Q: A strand valine, a small hydrophobic spot near several acidic side chains, marks this site on the Clostridia transcriptional coactivator p15 (PC4) C-terminal domain-containing protein.

The target: MVVKNGEITKTFGVISEGKWNKEVNLISWNGRKEQIDIRGWNDTHTECAKGVVLSLEEAKALRDILNGMEL

The starting 80-residue minibinder: HHSLSAKALLELLKNSPEERKRALRQVKRNIEFFKEAVKQGNPFNARIAARRIANAVKLGLAGASPEEKKKFLAEIKKLL

The predicted pose of the binder on its target:
């Protein structure tokens, strides 16, 4: 069960709502150190789509890439 | 013959102490999310956080005894 295997400890934000709400969270998977997680969730966090887990260093690299994109 | 319906089984699962503890953690997390959304001036995220708080409170009260409801609500008051 996804919720039992992962615990969201902080929500940084929701990017968009939809069938899945695309979210940026801190998650502890299988009791391990919290990691930044980007994925779609239903509103109760009982189901999720595939997503990516980022280390702090990977999240910093992503931040720098996004800032350089001139959005 | 007495058998649990899918609805009755779902109600039983929502009544567990573990689900109530999970609901309380959800309330806490989403209050923090709400406060941050307001600080950032993000009404989109503030609305989502508020909805999640309301839903988590409903989840925590579902099937709870009067004593369990009082305890749950007291814990929420500490977060506000």
């Amino acid at each position: 069960m996804v919720v039992k295997n992962g615990e969201i400890t902080k929500t940084f934000g929701v990017i968009s709502e939809g069938k899945w709400n695309k979210e940026v969270n801190l998650i502890s998977w299988n009791g391990r150190k919290e990691q930044i997680d980007i994925r779609g969730w239903n509103d109760t966090h009982t189901e999720c789509a595939k997503g990516v887990v980022l280390s702090l260093e990977e999240a910093k690299a992503l931040r720098d890439i996004l800032n350089g994109m001139e959005l | 013959h007495h058998s649990l319906s899918a609805k009755a089984l779902l109600e039983l699962l929502k009544n567990s102490p573990e689900e109530r503890k999970r609901a309380l953690r959800q309330v806490k997390r989403n209050i923090e999310f709400f406060k941050e959304a307001v600080k950032q001036g993000n009404p989109f995220n503030a609305r989502i956080a508020a909805r999640r708080i309301a839903n988590a409170v409903k989840l925590g009260l579902a099937g709870a005894s009067p004593e369990e409801k009082k305890k749950f609500l007291a814990e929420i008051k500490k977060l506000l």

How do they meet?

A: The binder's second helix lies along target residues Glu7 to Val14, while its third covers Val14 and reaches Glu17, Glu23 and Asp43. All structures and outcomes here are computed, not measured.

Q: The first trial makes two changes in the binder's third helix. Is N45W+R51H predicted to improve binding?

A: Asn45 hydrogen-bonds to the target's Val14 backbone, and Arg51 forms salt bridges with target Glu17 and Asp43. No, predicted binding is far worse. No reliable pose emerges. Tryptophan may crowd the strand, though the two effects can't be separated.

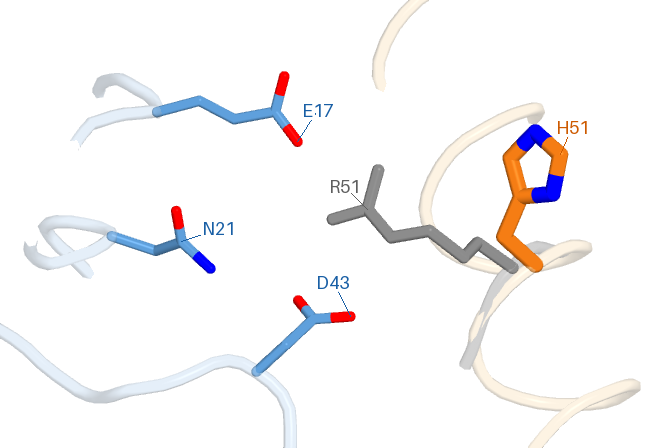
R51H overlaid on the earlier pose near target Glu17, Asn21 and Asp43, with the old side chain gray, the new orange and the target's residues blue. Dashes in these pictures mark polar contacts in a single prediction; the description keeps to bonds found in a majority of the models.

Q: Does the modelled binder do better with F44Y?

A: Phe44, on the third helix, rests against target Val14, Ser16 and Glu17. No, it does worse. Tyrosine keeps Ser16 and hydrogen-bonds to Glu17's backbone but leaves Val14, while binder Arg52 loses its bridge to target Asp43. Those losses may outweigh the new bond here.

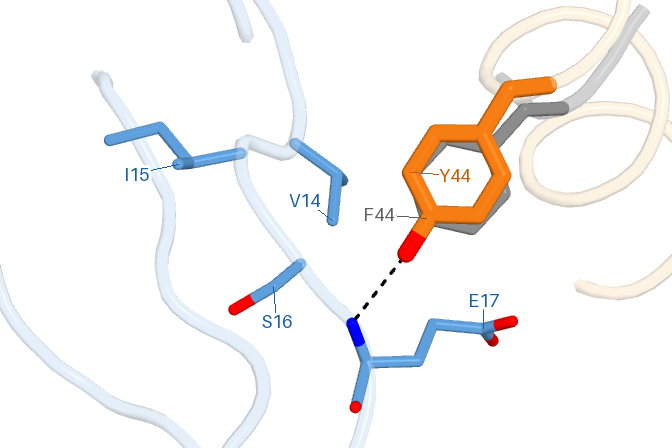
F44Y beside target Val14, Ile15, Ser16 and Glu17.

Q: Does I48T damage the interface?

A: Ile48, one turn along, sits against target Val14 and Glu17. Yes, predicted binding suffers badly, with no dependable pose. Smaller, polar threonine probably covers the valine poorly.

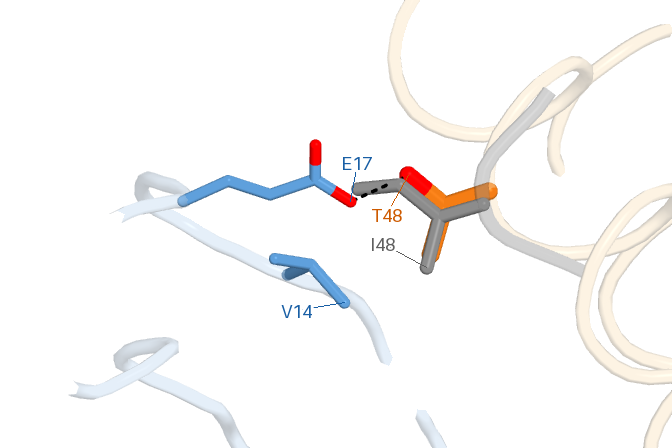
I48T beside target Val14 and Glu17.

Q: Would the modelled binder hold more firmly with I48W?

A: This replaces the same isoleucine over target Val14 and Glu17. No, its predicted hold is far weaker. The pose is again uncertain, and the result suggests that size matters as well as hydrophobicity.

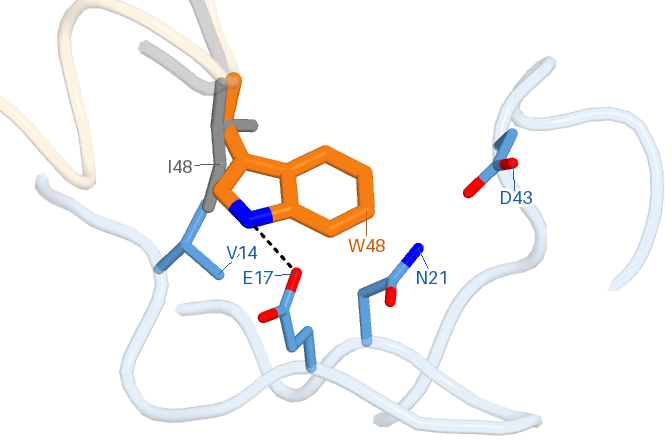
I48W beside target Val14, Glu17, Asn21 and Asp43.

Q: How does N45D compare with the working design, still the starting sequence?

A: It removes the amide bonded to the target's Val14 backbone. Predicted affinity falls far short, and the binder finds no convincing placement. Aspartate cannot donate a side-chain hydrogen bond and brings negative charge toward an acidic surface; either could be responsible.

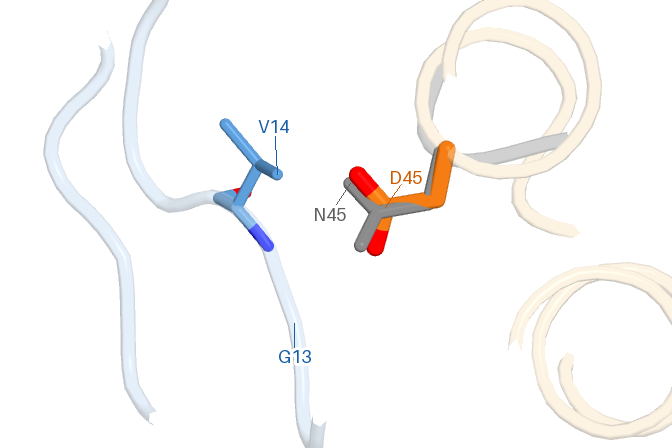
N45D overlaid on the earlier pose near target Gly13 and Val14.

Q: In what direction, if any, does R52Y move predicted binding?

A: Arg52, on the third helix, pairs with target Glu23 and Asp43. The prediction moves sharply upward, and R52Y enters the working design. Tyrosine hydrogen-bonds to target Asn21 and Glu23 and lies against Glu23, Asp43 and His45. Binder Asn55 also gains a bond to the target's Asp43 backbone. The ring probably supplies packing while its hydroxyl satisfies polar neighbours.

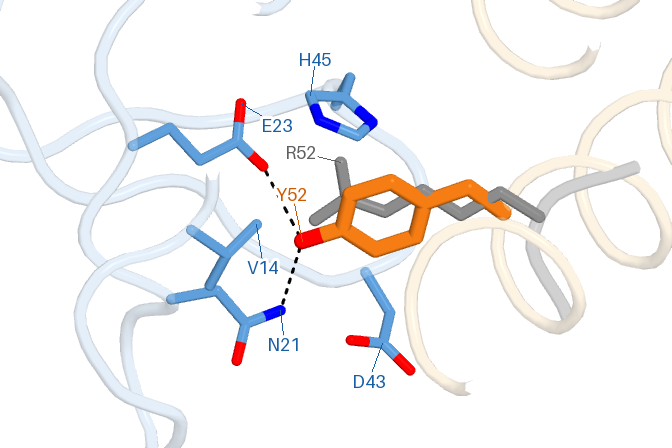
R52Y among target Val14, Asn21, Glu23, Asp43 and His45.

Q: Does R29V improve predicted binding?

A: Arg29, on the second helix, bonds to the target's Ile8 backbone and touches Ile8, Thr9 and Lys10. Yes, the prediction improves, and the change is kept. Valine nestles against Thr9 and Lys10. Removing a long, positive side chain beside that lysine may be what helps.

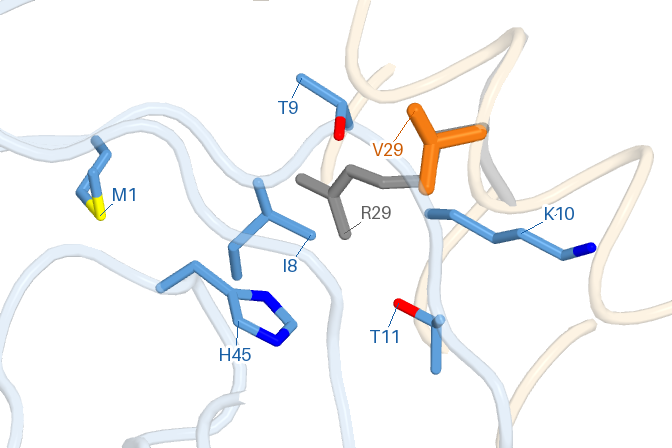
R29V beside target Ile8, Thr9, Lys10 and Thr11.

Q: Is modelled binding better with R25N?

A: Arg25, on the second helix, forms a salt bridge with target Glu7. No, it is about the same, so arginine stays. Asparagine touches Glu7 and bonds to the target's Ile8 backbone, perhaps offsetting the lost bridge, while other contacts come and go.

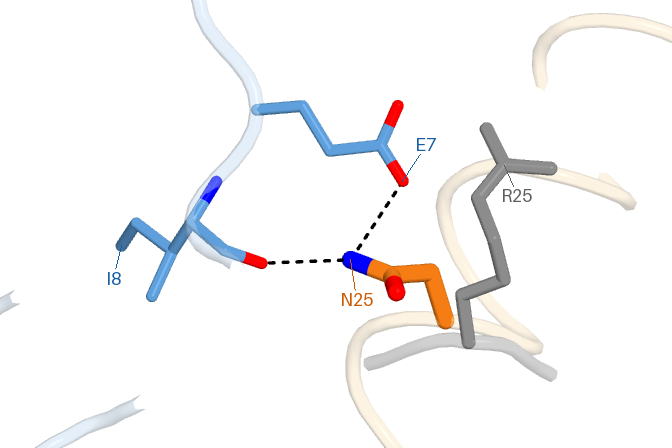
R25N beside target Glu7 and Ile8.

Q: Does R22Y+F33L harm the interface?

A: On the second helix, Arg22 pairs with target Glu7, and Phe33 covers target Thr11, Gly13 and Val14. Yes, binding is expected to suffer. Tyrosine meets target Met1 and Val2, and leucine retains only Thr11. The lost charge pair, the reduced coverage or both could be the cause.

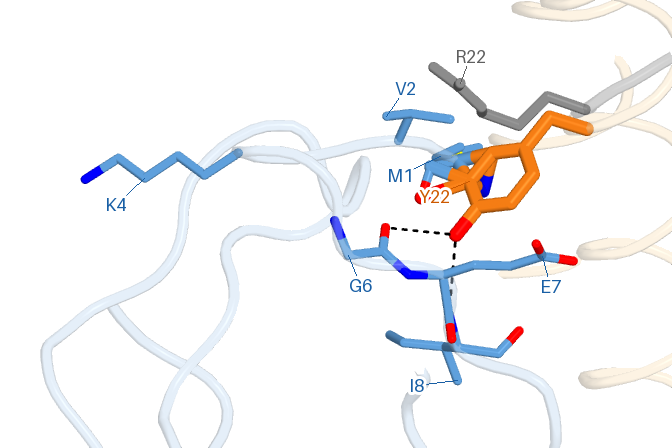
R22Y near target Met1, Val2 and Glu7.

Q: Would F44R+Y52L give a firmer predicted grip?

A: Phe44 now spans target Val14 through Glu17, and Tyr52 bonds to target Asn21 and Glu23. No, the modelled grip is about as firm as before, and neither change is kept. Arginine bonds to the target backbone at Val14 and Ile15, while leucine touches target Asp43 and His45 without tyrosine's bonds. Binder Asn45 loses its backbone bond, but other contacts form, so gains may balance losses.

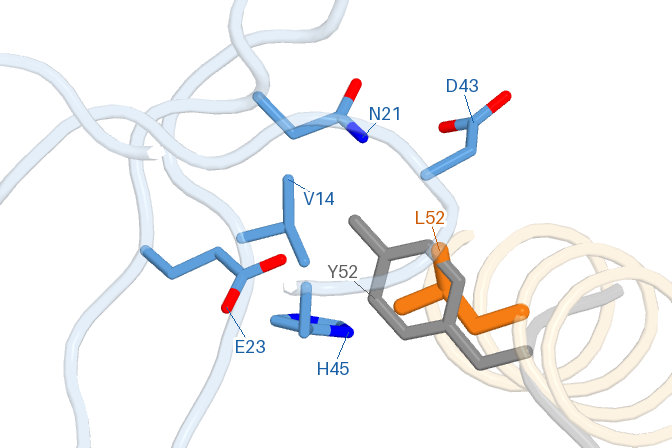
Y52L among target Val14, Asn21, Glu23, Asp43 and His45.

Q: How does V29N compare with the working design?

A: Val29 leans on target Thr9 and Lys10. Predicted affinity matches closely, and valine stays. Asparagine keeps Lys10 and bonds to target Thr11's backbone and side chain. Compactness and neutrality therefore seem more important here than hydrophobicity.

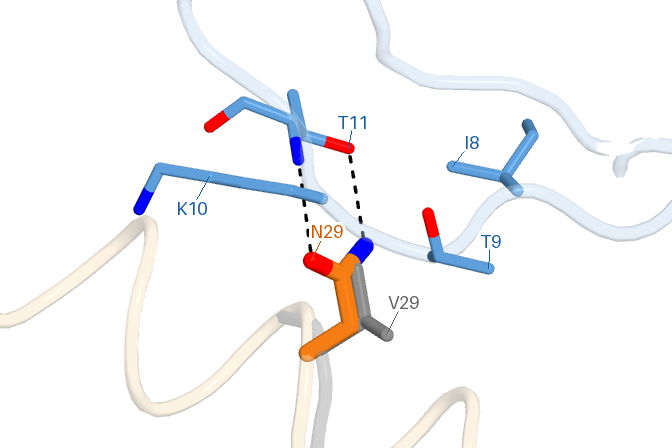
V29N beside target Ile8, Thr9, Lys10 and Thr11.

Q: Which way, if any, does F33S+I48S move the prediction?

A: Phe33 covers target Thr11, Gly13 and Val14, and Ile48 covers Val14 and Glu17. Predicted binding moves steeply downward. Binder Ser33 reaches only Thr11, while Ser48 touches Val14 and bonds to Glu17. Together, two small polar residues probably bury too little of the strand.

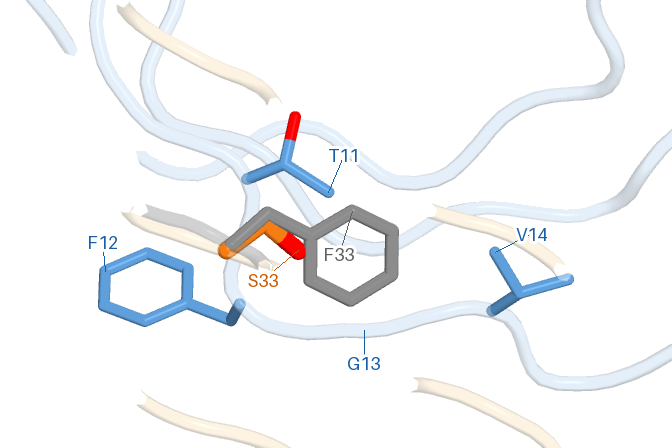
F33S beside target Thr11, Phe12, Gly13 and Val14.

Q: Does F33Y improve computed binding?

A: This adds a hydroxyl to the ring over target Thr11, Gly13 and Val14. No, it is roughly neutral and isn't adopted. Tyrosine keeps Thr11 and Gly13, and binder Tyr52 picks up contact with Val14. Either flat ring seems to suit the space above glycine.

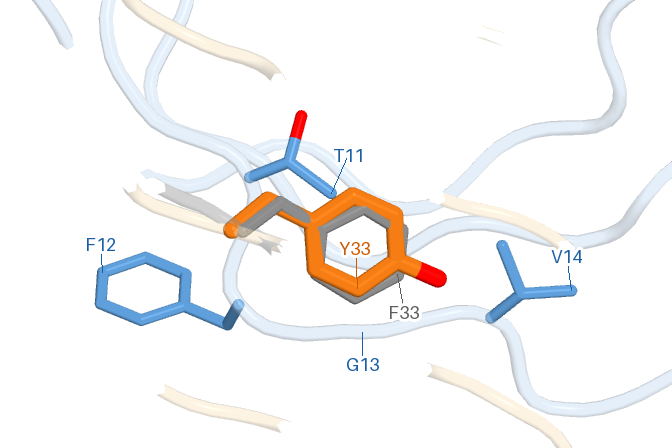
F33Y beside target Thr11, Phe12, Gly13 and Val14.

Q: Does the modelled binder fare better with R47F+Y52Q?

A: Arg47, on the third helix, pairs with target Glu17, and Tyr52 engages target Asn21, Glu23, Asp43 and His45. No, it fares far worse. The pose shifts, phenylalanine finds no lasting contact, glutamine only grazes target Val14, and binder Asn55 loses its backbone bond. Either change could unseat the helix.

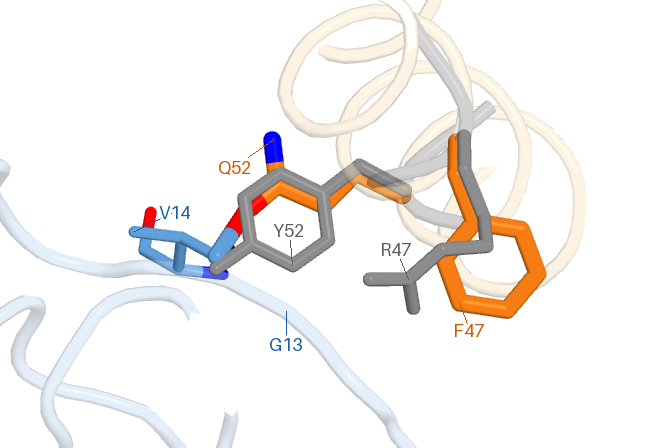
R47F+Y52Q near target Gly13 and Val14, with the old binder overlaid on the new pose.

Q: Does R51N damage the interface?

A: Arg51 bridges target Glu17 and Asp43. No, predicted binding holds, though the working design keeps arginine. Asparagine merely brushes Asp43, so these bridges appear dispensable, perhaps because water competes for them.

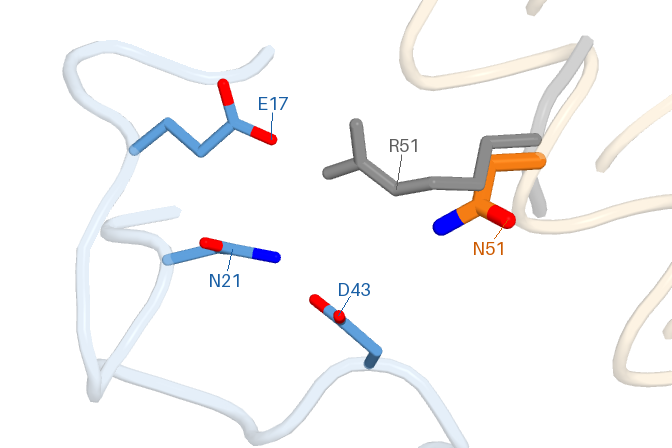
R51N beside target Glu17, Asn21 and Asp43.

Q: Would F44Y tighten the predicted hold of the current working design?

A: Phe44 lies along target Val14 through Glu17. No, the modelled hold is about as firm, and phenylalanine stays. Tyrosine trades that packing for a bond to Glu17's backbone. Binder Tyr52 gains contact with Val14, possibly cushioning a change that hurts the starting design.

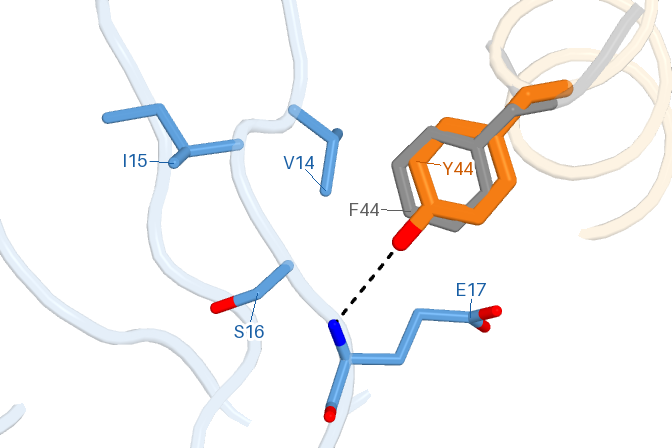
F44Y beside target Val14, Ile15, Ser16 and Glu17.

Q: How does R25W measure up to the working design?

A: It replaces the arginine paired with target Glu7. Predicted affinity falls short. Tryptophan bonds to target Glu7 and the Ile8 backbone and touches Thr9, so the contacts don't readily explain the decline.

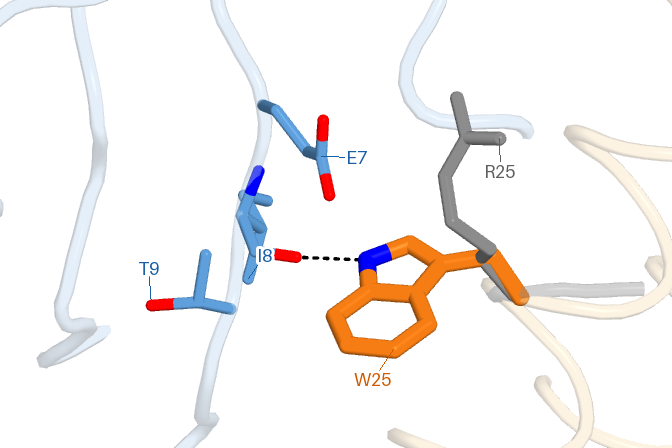
R25W beside target Glu7, Ile8 and Thr9.

Q: In what direction, if any, does L13H+N30H move predicted binding?

A: Leu13, in a binder loop, has no persistent target contact, and Asn30, on the second helix, skims target Thr11. The prediction moves upward, and both changes are kept. Binder His13 still lacks a steady partner, and His30 just reaches target His45. These contacts leave the gain unexplained, and neither change can be credited alone.

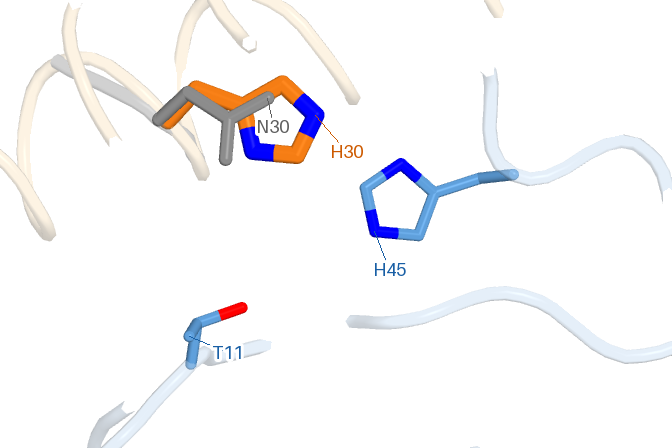
N30H near target Thr11 and His45.

Q: Which design comes out best overall?

A: The one carrying L13H+R29V+N30H+R52Y, which is predicted to bind far better than the start, with a confidently modelled interface.

Its sequence: HHSLSAKALLELHKNSPEERKRALRQVKVHIEFFKEAVKQGNPFNARIAARYIANAVKLGLAGASPEEKKKFLAEIKKLL

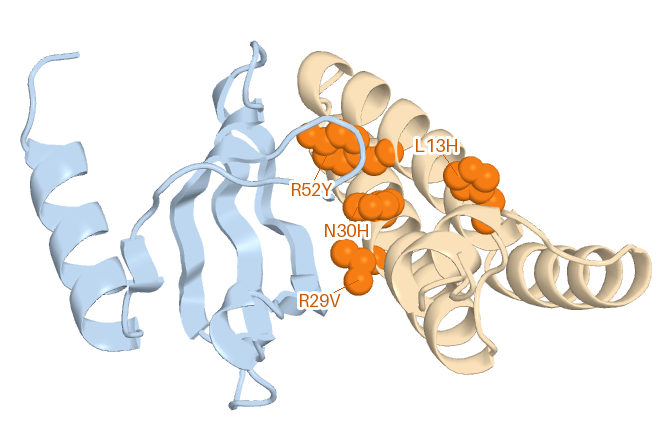
The final complex, with the target pale blue, the binder pale orange and side chains that differ from the start as orange spheres.

Q: What does this target want from a binder?

A: The predictions favor well-fitted cover around target Val14: an aromatic ring at binder position 33, isoleucine at 48 and phenylalanine at the more tolerant 44, with Asn45 bonding to the strand's backbone. They favor tyrosine at 52, facing target Asn21, Glu23, Asp43 and His45, although leucine serves when paired with F44R. Binder position 29 does best with something compact and uncharged, and the salt bridges from 25 and 51 can each give way to asparagine.

They argue against aspartate at binder position 45, threonine or tryptophan at 48, tryptophan at 25, shrinking 33 and 48 to serine together, and combining R47F with Y52Q. Even on this acidic surface, close fit appears to count for more than additional charge pairs.